# Nanobody variants against the chaperone NapD

The target is the chaperone NapD from Burkholderiaceae.

Target sequence: MSARLKNAFLEMALIPESHIAGIVVHASKLDLEKIKQAISMFPGSEIHAISPEGKMVVTLEADRSGVLADQIDAIHAMQGVYSASLVYQHHEHVAALDEEIRNEPDASKLY

Starting nanobody: EVQLVESGGGLVQPGGSLRLSCAASGFTGSIITMGWFRQAPGQEREFVALIFWKDGITDYSDSAKGRFTISRDNAKNTVYLQMNSLKPEDTGVYFCAALLGLRSGSRTYVELYWGQGTQVTVSS

The predicted pose of the binder on its target:
Amino acid sequence: MSARLKNAFLEMALIPESHIAGIVVHASKLDLEKIKQAISMFPGSEIHAISPEGKMVVTLEADRSGVLADQIDAIHAMQGVYSASLVYQHHEHVAALDEEIRNEPDASKLY
Amino acid sequence: EVQLVESGGGLVQPGGSLRLSCAASGFTGSIITMGWFRQAPGQEREFVALIFWKDGITDYSDSAKGRFTISRDNAKNTVYLQMNSLKPEDTGVYFCAALLGLRSGSRTYVELYWGQGTQVTVSS
């Protein structure tokens, strides 16, 4: 691989990205407040909806999909969490984030 | 027993700076996230800043952006909050929060812990 191609590859590998995951967290009603507080400890996290049955719609944000997987695993490991299921994942370069990822609509996929 | 020990609070004039520290100890496992929340009298506790431990990804409240910097020392299990350009609105008790991945025998679980809080007062 030429030095020019290696340099271009390194520059692409260093481009900041934003990865967004939409997940549904099913949790015990008794632990719901504790789980909400713990979820708020993830950078960029938002809880968009909570059902009476203890289902939460959560978005997570990270610079790599591997970090999102670790965050989902951590949520699944919380006491009182029955499941944490990925319902969509999206990524883009940071410069493109002006197009607001929050407008992605797919709460309807969660049901 | 898990302990979060906060320090660095105090009285400072508007425009001044403070650096908060919080050290986590007394557990077997790993730090997932640490951060800072604050509470003014008669108010709910509010988010200030977080750092995801593994990758160093940070998040800030709108009021903290540009003025506060969260950082960590992995070797010391310690999170810091450098607070610059302090305003009277920043007055409150600052709580360290730590989301830990704990081991008990062969089981691993995740739990959130809170410090006792350190007072920050910004007043002329």

Nothing here is measured in a laboratory: structures and binding outcomes alike are computed predictions.

## 1. V110F

Problem: Binder Val110, in CDR3, rests against target Ala74, Ala77 and Met78, with a hydrogen bond between its backbone and that of Ala77. How does V110F fare?

Solution: Predicted binding is far weaker, so the start remains the working design. The candidate cannot be placed reliably on the target. A phenyl ring probably needs more room than this close approach to the helix allows.

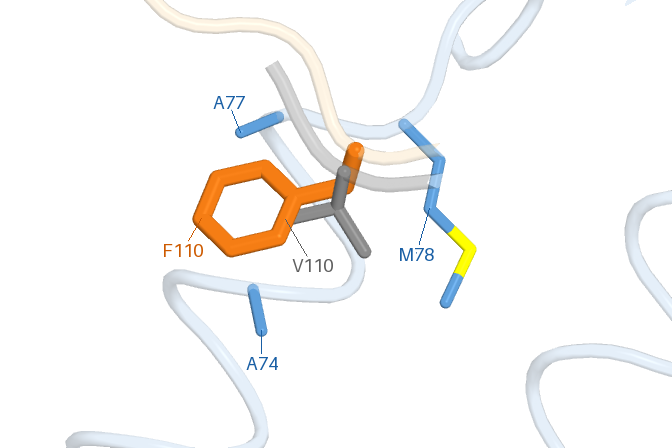
V110F beside target Ala74, Ala77 and Met78, with the old side chain gray, the new one orange and target residues blue. The close-ups each come from a single predicted structure, whose polar contacts are dashed; the text goes by what most predictions agree on, which may be fewer bonds.

## 2. L99F

Problem: Binder Leu99, in CDR3, sits among target Ala38, Met41, Phe42 and Met78. What does L99F do?

Solution: The candidate ranks far lower and is dropped. Its binding geometry is uncertain. Both side chains are hydrophobic, so the likely difficulty is fitting a larger, rigid ring into this patch.

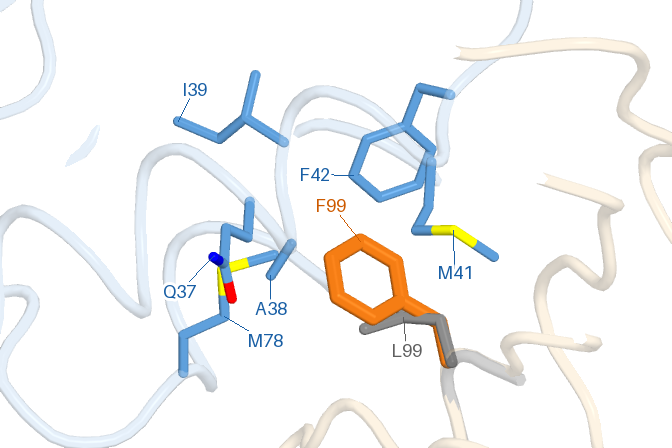
L99F laid onto the earlier design's pose, near target Ala38, Met41, Phe42 and Met78.

## 3. D55E and E111D

Problem: Binder Asp55, in CDR2, forms a salt bridge with target Arg64, while Glu111, in CDR3, only grazes target Lys34 and Gln79. What follows from D55E with E111D?

Solution: Predicted binding is stronger, and both edits enter the working design. Glu55 keeps the bridge to Arg64, Asp111 gains one to Lys34, and binder Tyr109 now meets target Gln79. The shorter acid may position its charge better, though neither edit is tested alone.

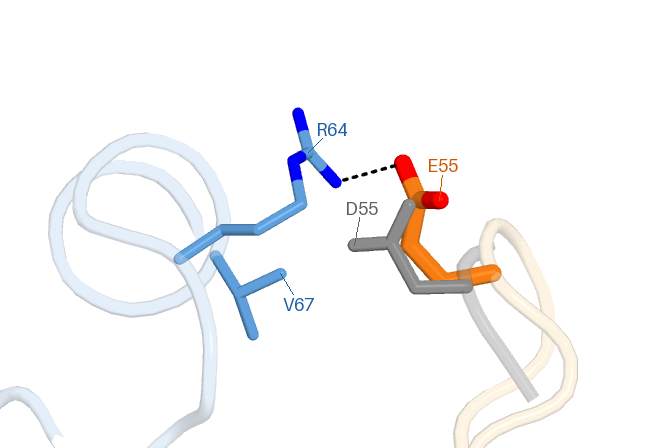
D55E with target Arg64 and Val67.

## 4. I32V and F52Y

Problem: Binder Ile32, in CDR1, scarcely reaches target Phe42 and Ala74. Phe52, in CDR2, lies against target Phe42, Pro43, Val67 and Gln71. Where does a candidate with I32V and F52Y rank?

Solution: It ranks higher and becomes the working design. Val32 settles against Phe42, and Tyr52 keeps the old ring's partners. A snugger fit around Phe42 may explain the gain, which belongs to the pair.

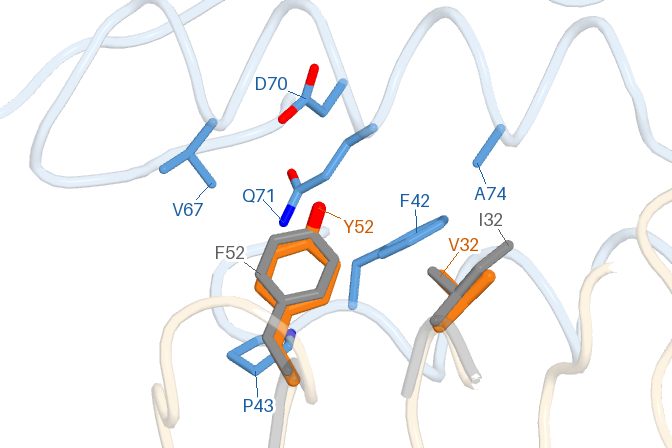
F52Y and I32V near target Phe42, Pro43, Val67 and Gln71.

## 5. Y52A and I57M

Problem: In CDR2, Tyr52 covers target Phe42, Pro43, Val67 and Gln71, and binder Ile57 touches Pro43 and Val67. What happens with Y52A and I57M?

Solution: Predicted binding is about the same, and the working design stands. Ala52 retains only Pro43, while Met57 reaches target Pro43, Glu61 and Ala62. Binder Leu50 gains Pro43 and binder Asp59 hydrogen-bonds to the backbone of target Gly44, but the salt bridges from binder Glu55 and Asp111 disappear. The new contacts may offset the losses.

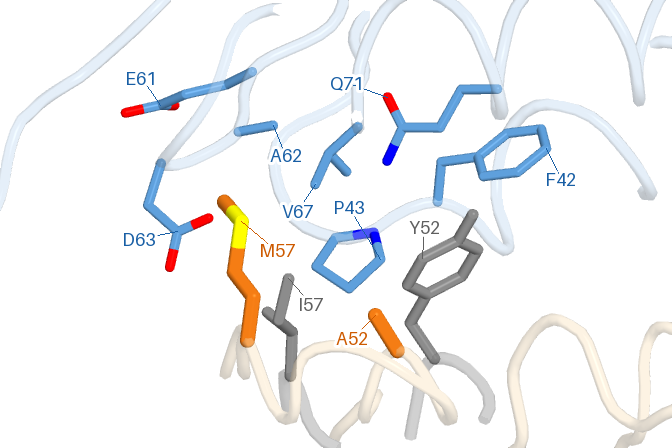
Y52A and I57M near target Phe42, Pro43, Glu61, Ala62 and Val67.

## 6. T33K and K54H

Problem: Binder Thr33, in CDR1, touches target Met41 and hydrogen-bonds to its backbone. Lys54, in CDR2, pairs with target Asp70. What is the effect of T33K with K54H?

Solution: The candidate is predicted to bind far more weakly and is set aside. No dependable complex emerges. A long lysine may crowd Met41, and a mostly neutral histidine would be a poor partner for Asp70. Either could be responsible.

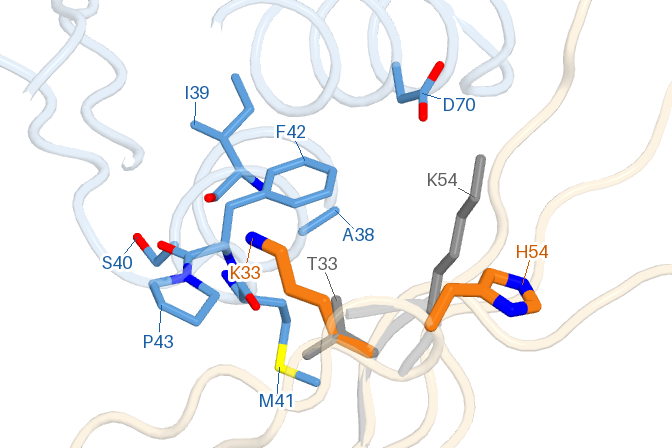
T33K and K54H laid onto the earlier design's pose, near target Met41, Phe42 and Asp70.

## 7. L50F and I57L

Problem: In CDR2, Leu50 contacts target Met41, and binder Ile57 contacts target Pro43 and Val67. How do L50F and I57L compare?

Solution: The ranking hardly moves, and neither edit is kept. Phe50 spans target Met41, Phe42 and Pro43, while Leu57 holds only Pro43. Binder Leu112 and Trp114 gain target Lys34 and Gln37, respectively, but binder Tyr52, Asp59 and Val110 lose some packing. Contact seems to be redistributed without net benefit.

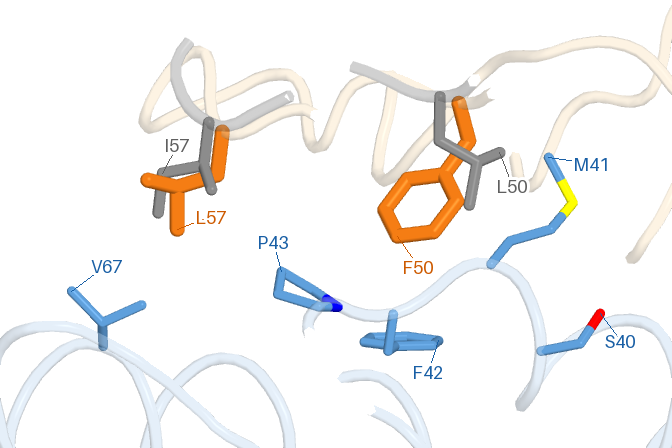
L50F and I57L with target Met41, Phe42, Pro43 and Val67.

## 8. G101R

Problem: Binder Gly101, in CDR3, has no consistent contact with the target. What does G101R change?

Solution: This candidate is predicted to bind more tightly and becomes the working design. Arg101 forms a salt bridge with target Asp73. The edit stands alone, so it earns the credit, probably because its long, positive side chain reaches a helix acid that glycine leaves unused.

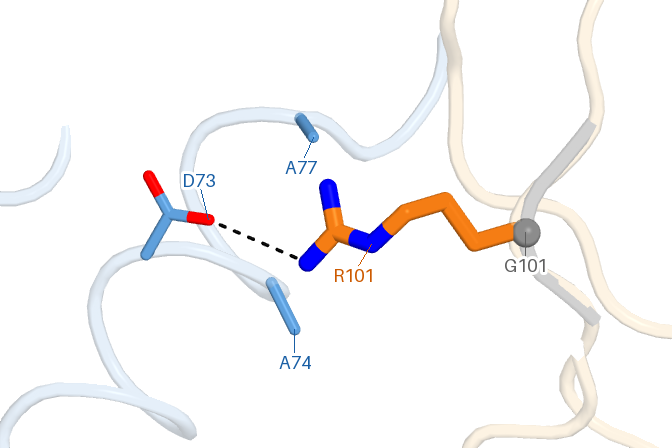
G101R with target Asp73, Ala74 and Ala77.

## 9. A97Y and V110S

Problem: In CDR3, Ala97 touches target Met41. Binder Val110 lies against target Ala74, Ala77 and Met78, with backbone hydrogen bonds to Ala77 and Gln79. How do A97Y and V110S fare?

Solution: Predicted binding is much weaker, and both are discarded. The candidate has no trustworthy placement. Tyrosine may overfill the space beside Met41, and serine gives up nonpolar surface, but their effects cannot be separated.

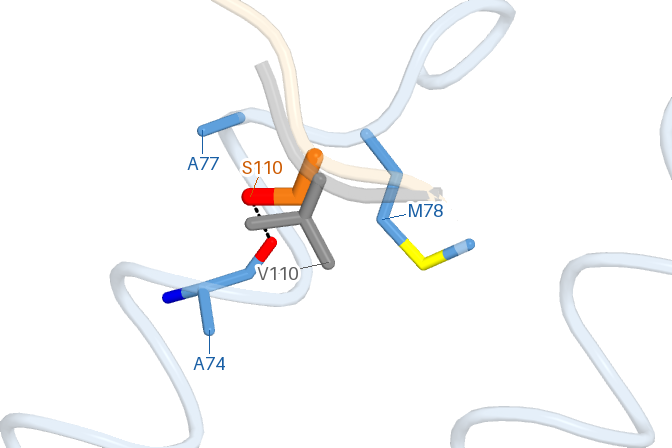
V110S with target Ala74, Ala77 and Met78.

## 10. T33S and G35S

Problem: In CDR1, Thr33 holds target Met41 through packing and a hydrogen bond to its backbone, while binder Gly35 just brushes it. What comes of T33S with G35S?

Solution: The pair ranks far lower and is not kept. Ser33 loses steady contact, and Ser35 remains marginal. Binder Val32, Leu50 and Tyr52 lose target Phe42, Met41 and Pro43, respectively, despite gains elsewhere, such as binder Trp114 meeting Met41. Threonine's methyl group may help seat the loop, or a side chain at position 35 may disturb it.

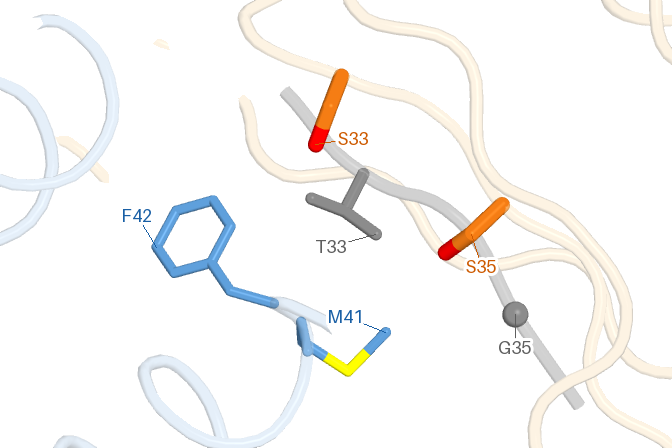
T33S and G35S with target Met41 and Phe42.

## 11. L50K and L112I

Problem: Binder Leu50 touches target Met41 and Pro43, and Leu112, in CDR3, touches target Gln37, Ala38 and Met41. What do L50K and L112I do?

Solution: Predicted binding is essentially unchanged, so the working design stays. Lys50 runs along target Met41, Phe42 and Pro43 and hydrogen-bonds to the backbone of target Ser40. Ile112 keeps leucine's partners and adds target Lys34, but binder Thr33 loses its hydrogen bond. Lysine's hydrocarbon stem apparently can stand in for leucine here.

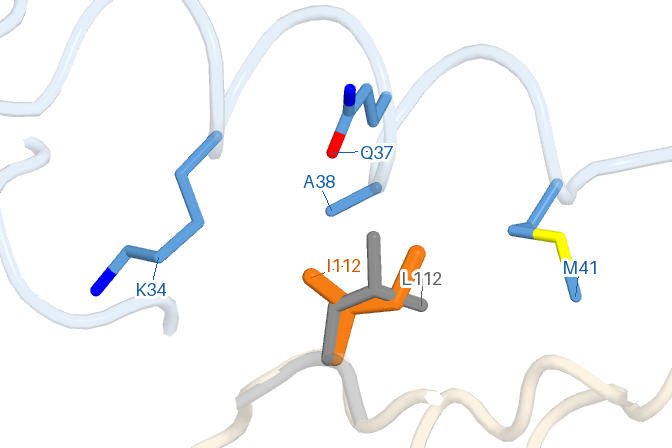
L112I with target Lys34, Gln37, Ala38 and Met41.

## 12. Y52K and D111W

Problem: Binder Tyr52 meets target Phe42, Pro43, Val67 and Gln71, and binder Asp111 pairs with target Lys34. Where do Y52K and D111W lead?

Solution: The candidate ranks much lower and is dropped. Lys52 touches only Pro43, which binder Ile57 loses, and Trp111 leans on target Lys34 and Gln79 without a salt bridge. Candidate 5 tolerates losing both ring and bridge, so the cost may come from missing compensation or from the new charge and bulk.

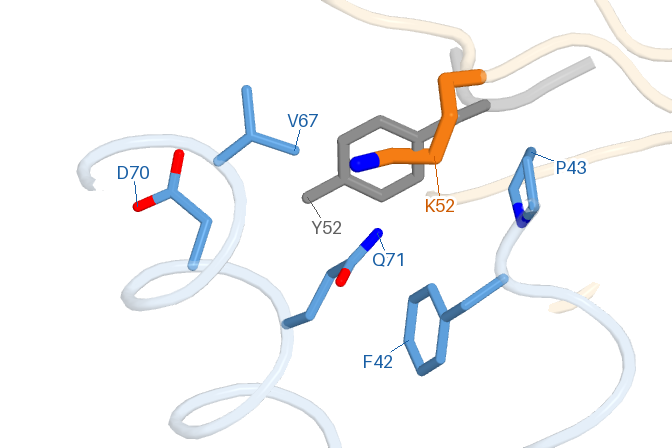
Y52K with target Phe42, Pro43, Val67 and Gln71.

## 13. Y109Q and V110Y

Problem: In CDR3, Tyr109 rests on target Gln79, while binder Val110 fits against target Ala74, Ala77 and Met78 and makes backbone hydrogen bonds. What results from Y109Q with V110Y?

Solution: Far weaker predicted binding rules the pair out. Gln109 makes only glancing contact. Tyr110 keeps the alanines but loses Met78 and the backbone bonds. Binder Leu99 also loses target Ala38, and binder Arg101 its salt bridge. As suspected for V110F, a ring may push CDR3 away from the helix.

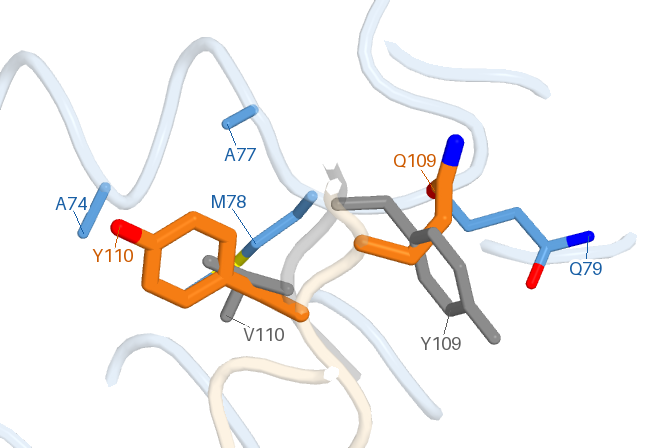
V110Y and Y109Q with target Ala74, Ala77, Met78 and Gln79.

## 14. T33L and Y109L

Problem: Binder Thr33 touches and hydrogen-bonds to target Met41, and binder Tyr109 contacts target Gln79. How does T33L with Y109L rank?

Solution: It ranks far lower, leaving the working design in place. Leu109 still meets Gln79, and Leu33 touches target Met41 and Phe42 but cannot make the hydrogen bond. Binder Val32 loses Phe42, and binder Leu50 loses Met41. Trading threonine's hydroxyl for bulk is a plausible cause, though not an isolated one.

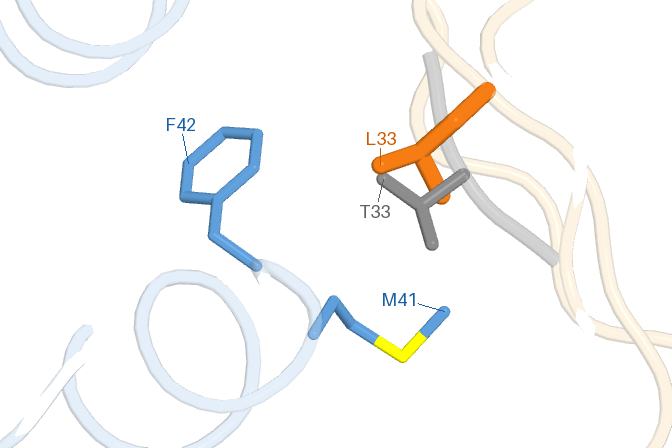
T33L with target Met41 and Phe42.

## 15. L112Y

Problem: Binder Leu112 nestles against target Gln37, Ala38 and Met41. What does L112Y do?

Solution: The candidate is predicted to bind much more weakly and is not kept. Tyr112 touches target Lys34, Gln37 and Ala38 but no longer Met41. Isoleucine keeps Met41 in candidate 11 with no net penalty, which suggests that this spot needs an aliphatic side chain against the methionine.

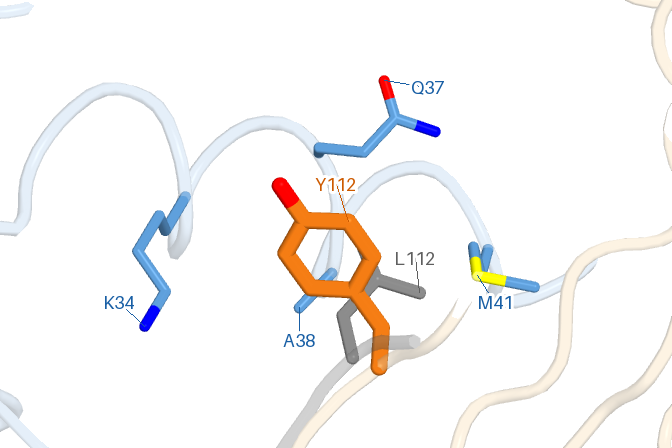
L112Y with target Lys34, Gln37, Ala38 and Met41.

## 16. G35S and Y109K

Problem: Binder Gly35 lies at the edge of contact with target Met41, and binder Tyr109 lies on target Gln79. What follows from G35S with Y109K?

Solution: Predicted binding is far weaker, and neither edit goes forward. Lys109 keeps Gln79 and Ser35 adds little, but binder Thr33 loses its hold on Met41 and binder Val32 loses target Phe42. Candidate 10 shows similar CDR1 losses, which casts suspicion on the shared G35S without proving it responsible.

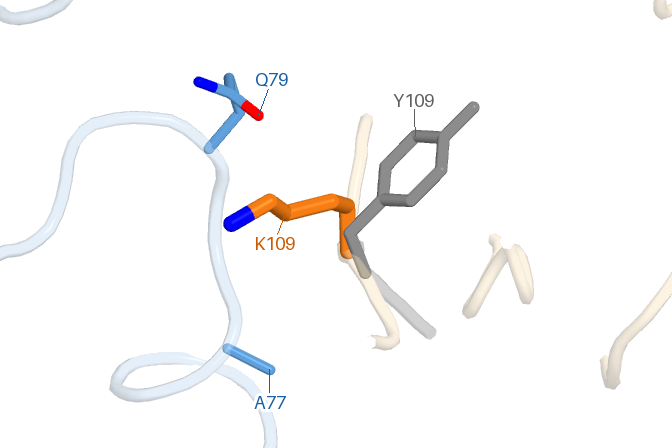
Y109K with target Ala77 and Gln79.

## 17. D59N and Y109D

Problem: Binder Asp59, in CDR2, touches target Pro43, and binder Tyr109 touches target Gln79. How do D59N and Y109D fare?

Solution: The candidate ranks lower, and the working design stands. Asn59 keeps Pro43. Asp109 trades Gln79 for a backbone hydrogen bond with target Ala77, and binder Val110 loses target Ala74. Binder Glu55 no longer sits near the like charge of target Asp70, but the lost CDR3 packing may outweigh that relief.

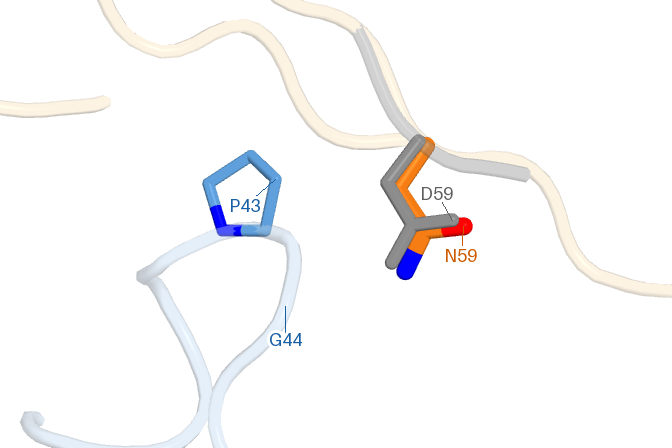
D59N with target Pro43 and Gly44.

## The final design and what NapD favors

Candidate 8 is the best overall. It carries I32V, F52Y, D55E, G101R and E111D, ranks far higher than the start and has a confidently predicted interface.

Final sequence: EVQLVESGGGLVQPGGSLRLSCAASGFTGSIVTMGWFRQAPGQEREFVALIYWKEGITDYSDSAKGRFTISRDNAKNTVYLQMNSLKPEDTGVYFCAALLRLRSGSRTYVDLYWGQGTQVTVSS

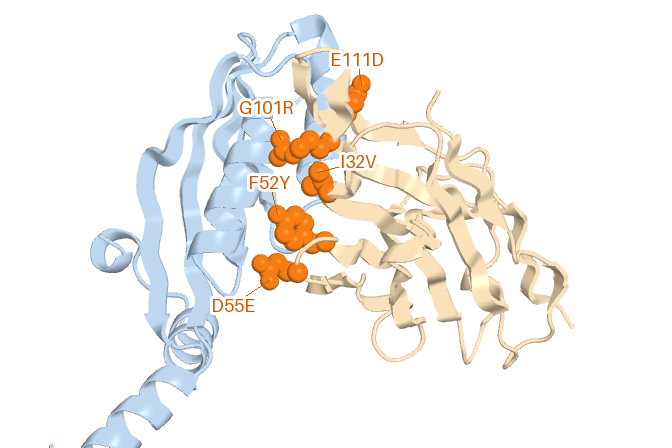
The whole final complex, with the target pale blue, the binder pale orange and side chains that differ from the start as orange spheres.

The predictions favor a close, largely nonpolar fit around target Met41, Phe42 and Pro43. Binder Thr33, Phe37, Leu50, Ala97, Leu99 and Leu112 surround the methionine, with threonine also bonding to its backbone. Binder Val32 and Tyr52 cover Phe42, while the compact Val110 lets CDR3 bond to the backbone of target Ala77 and Gln79.

Around this core, the predictions favor complementary charges: binder Arg101, Lys54 and Asp111 pair with target Asp73, Asp70 and Lys34, respectively. Only the arginine's benefit is isolated. Binder Glu55 is less clear, since it ends up against target Val67 and near Asp70, without its earlier bridge to Arg64.

Binder positions 50 and 57 accept other side chains with substantial hydrocarbon surface, and Ala52 is tolerated alongside Met57. The clearest things to avoid are aromatic rings at binder positions 99, 110 and 112, where branched aliphatic residues fare far better. On the less certain evidence of paired edits, the predictions also favor keeping binder Thr33, Gly35, Ala97 and Tyr109.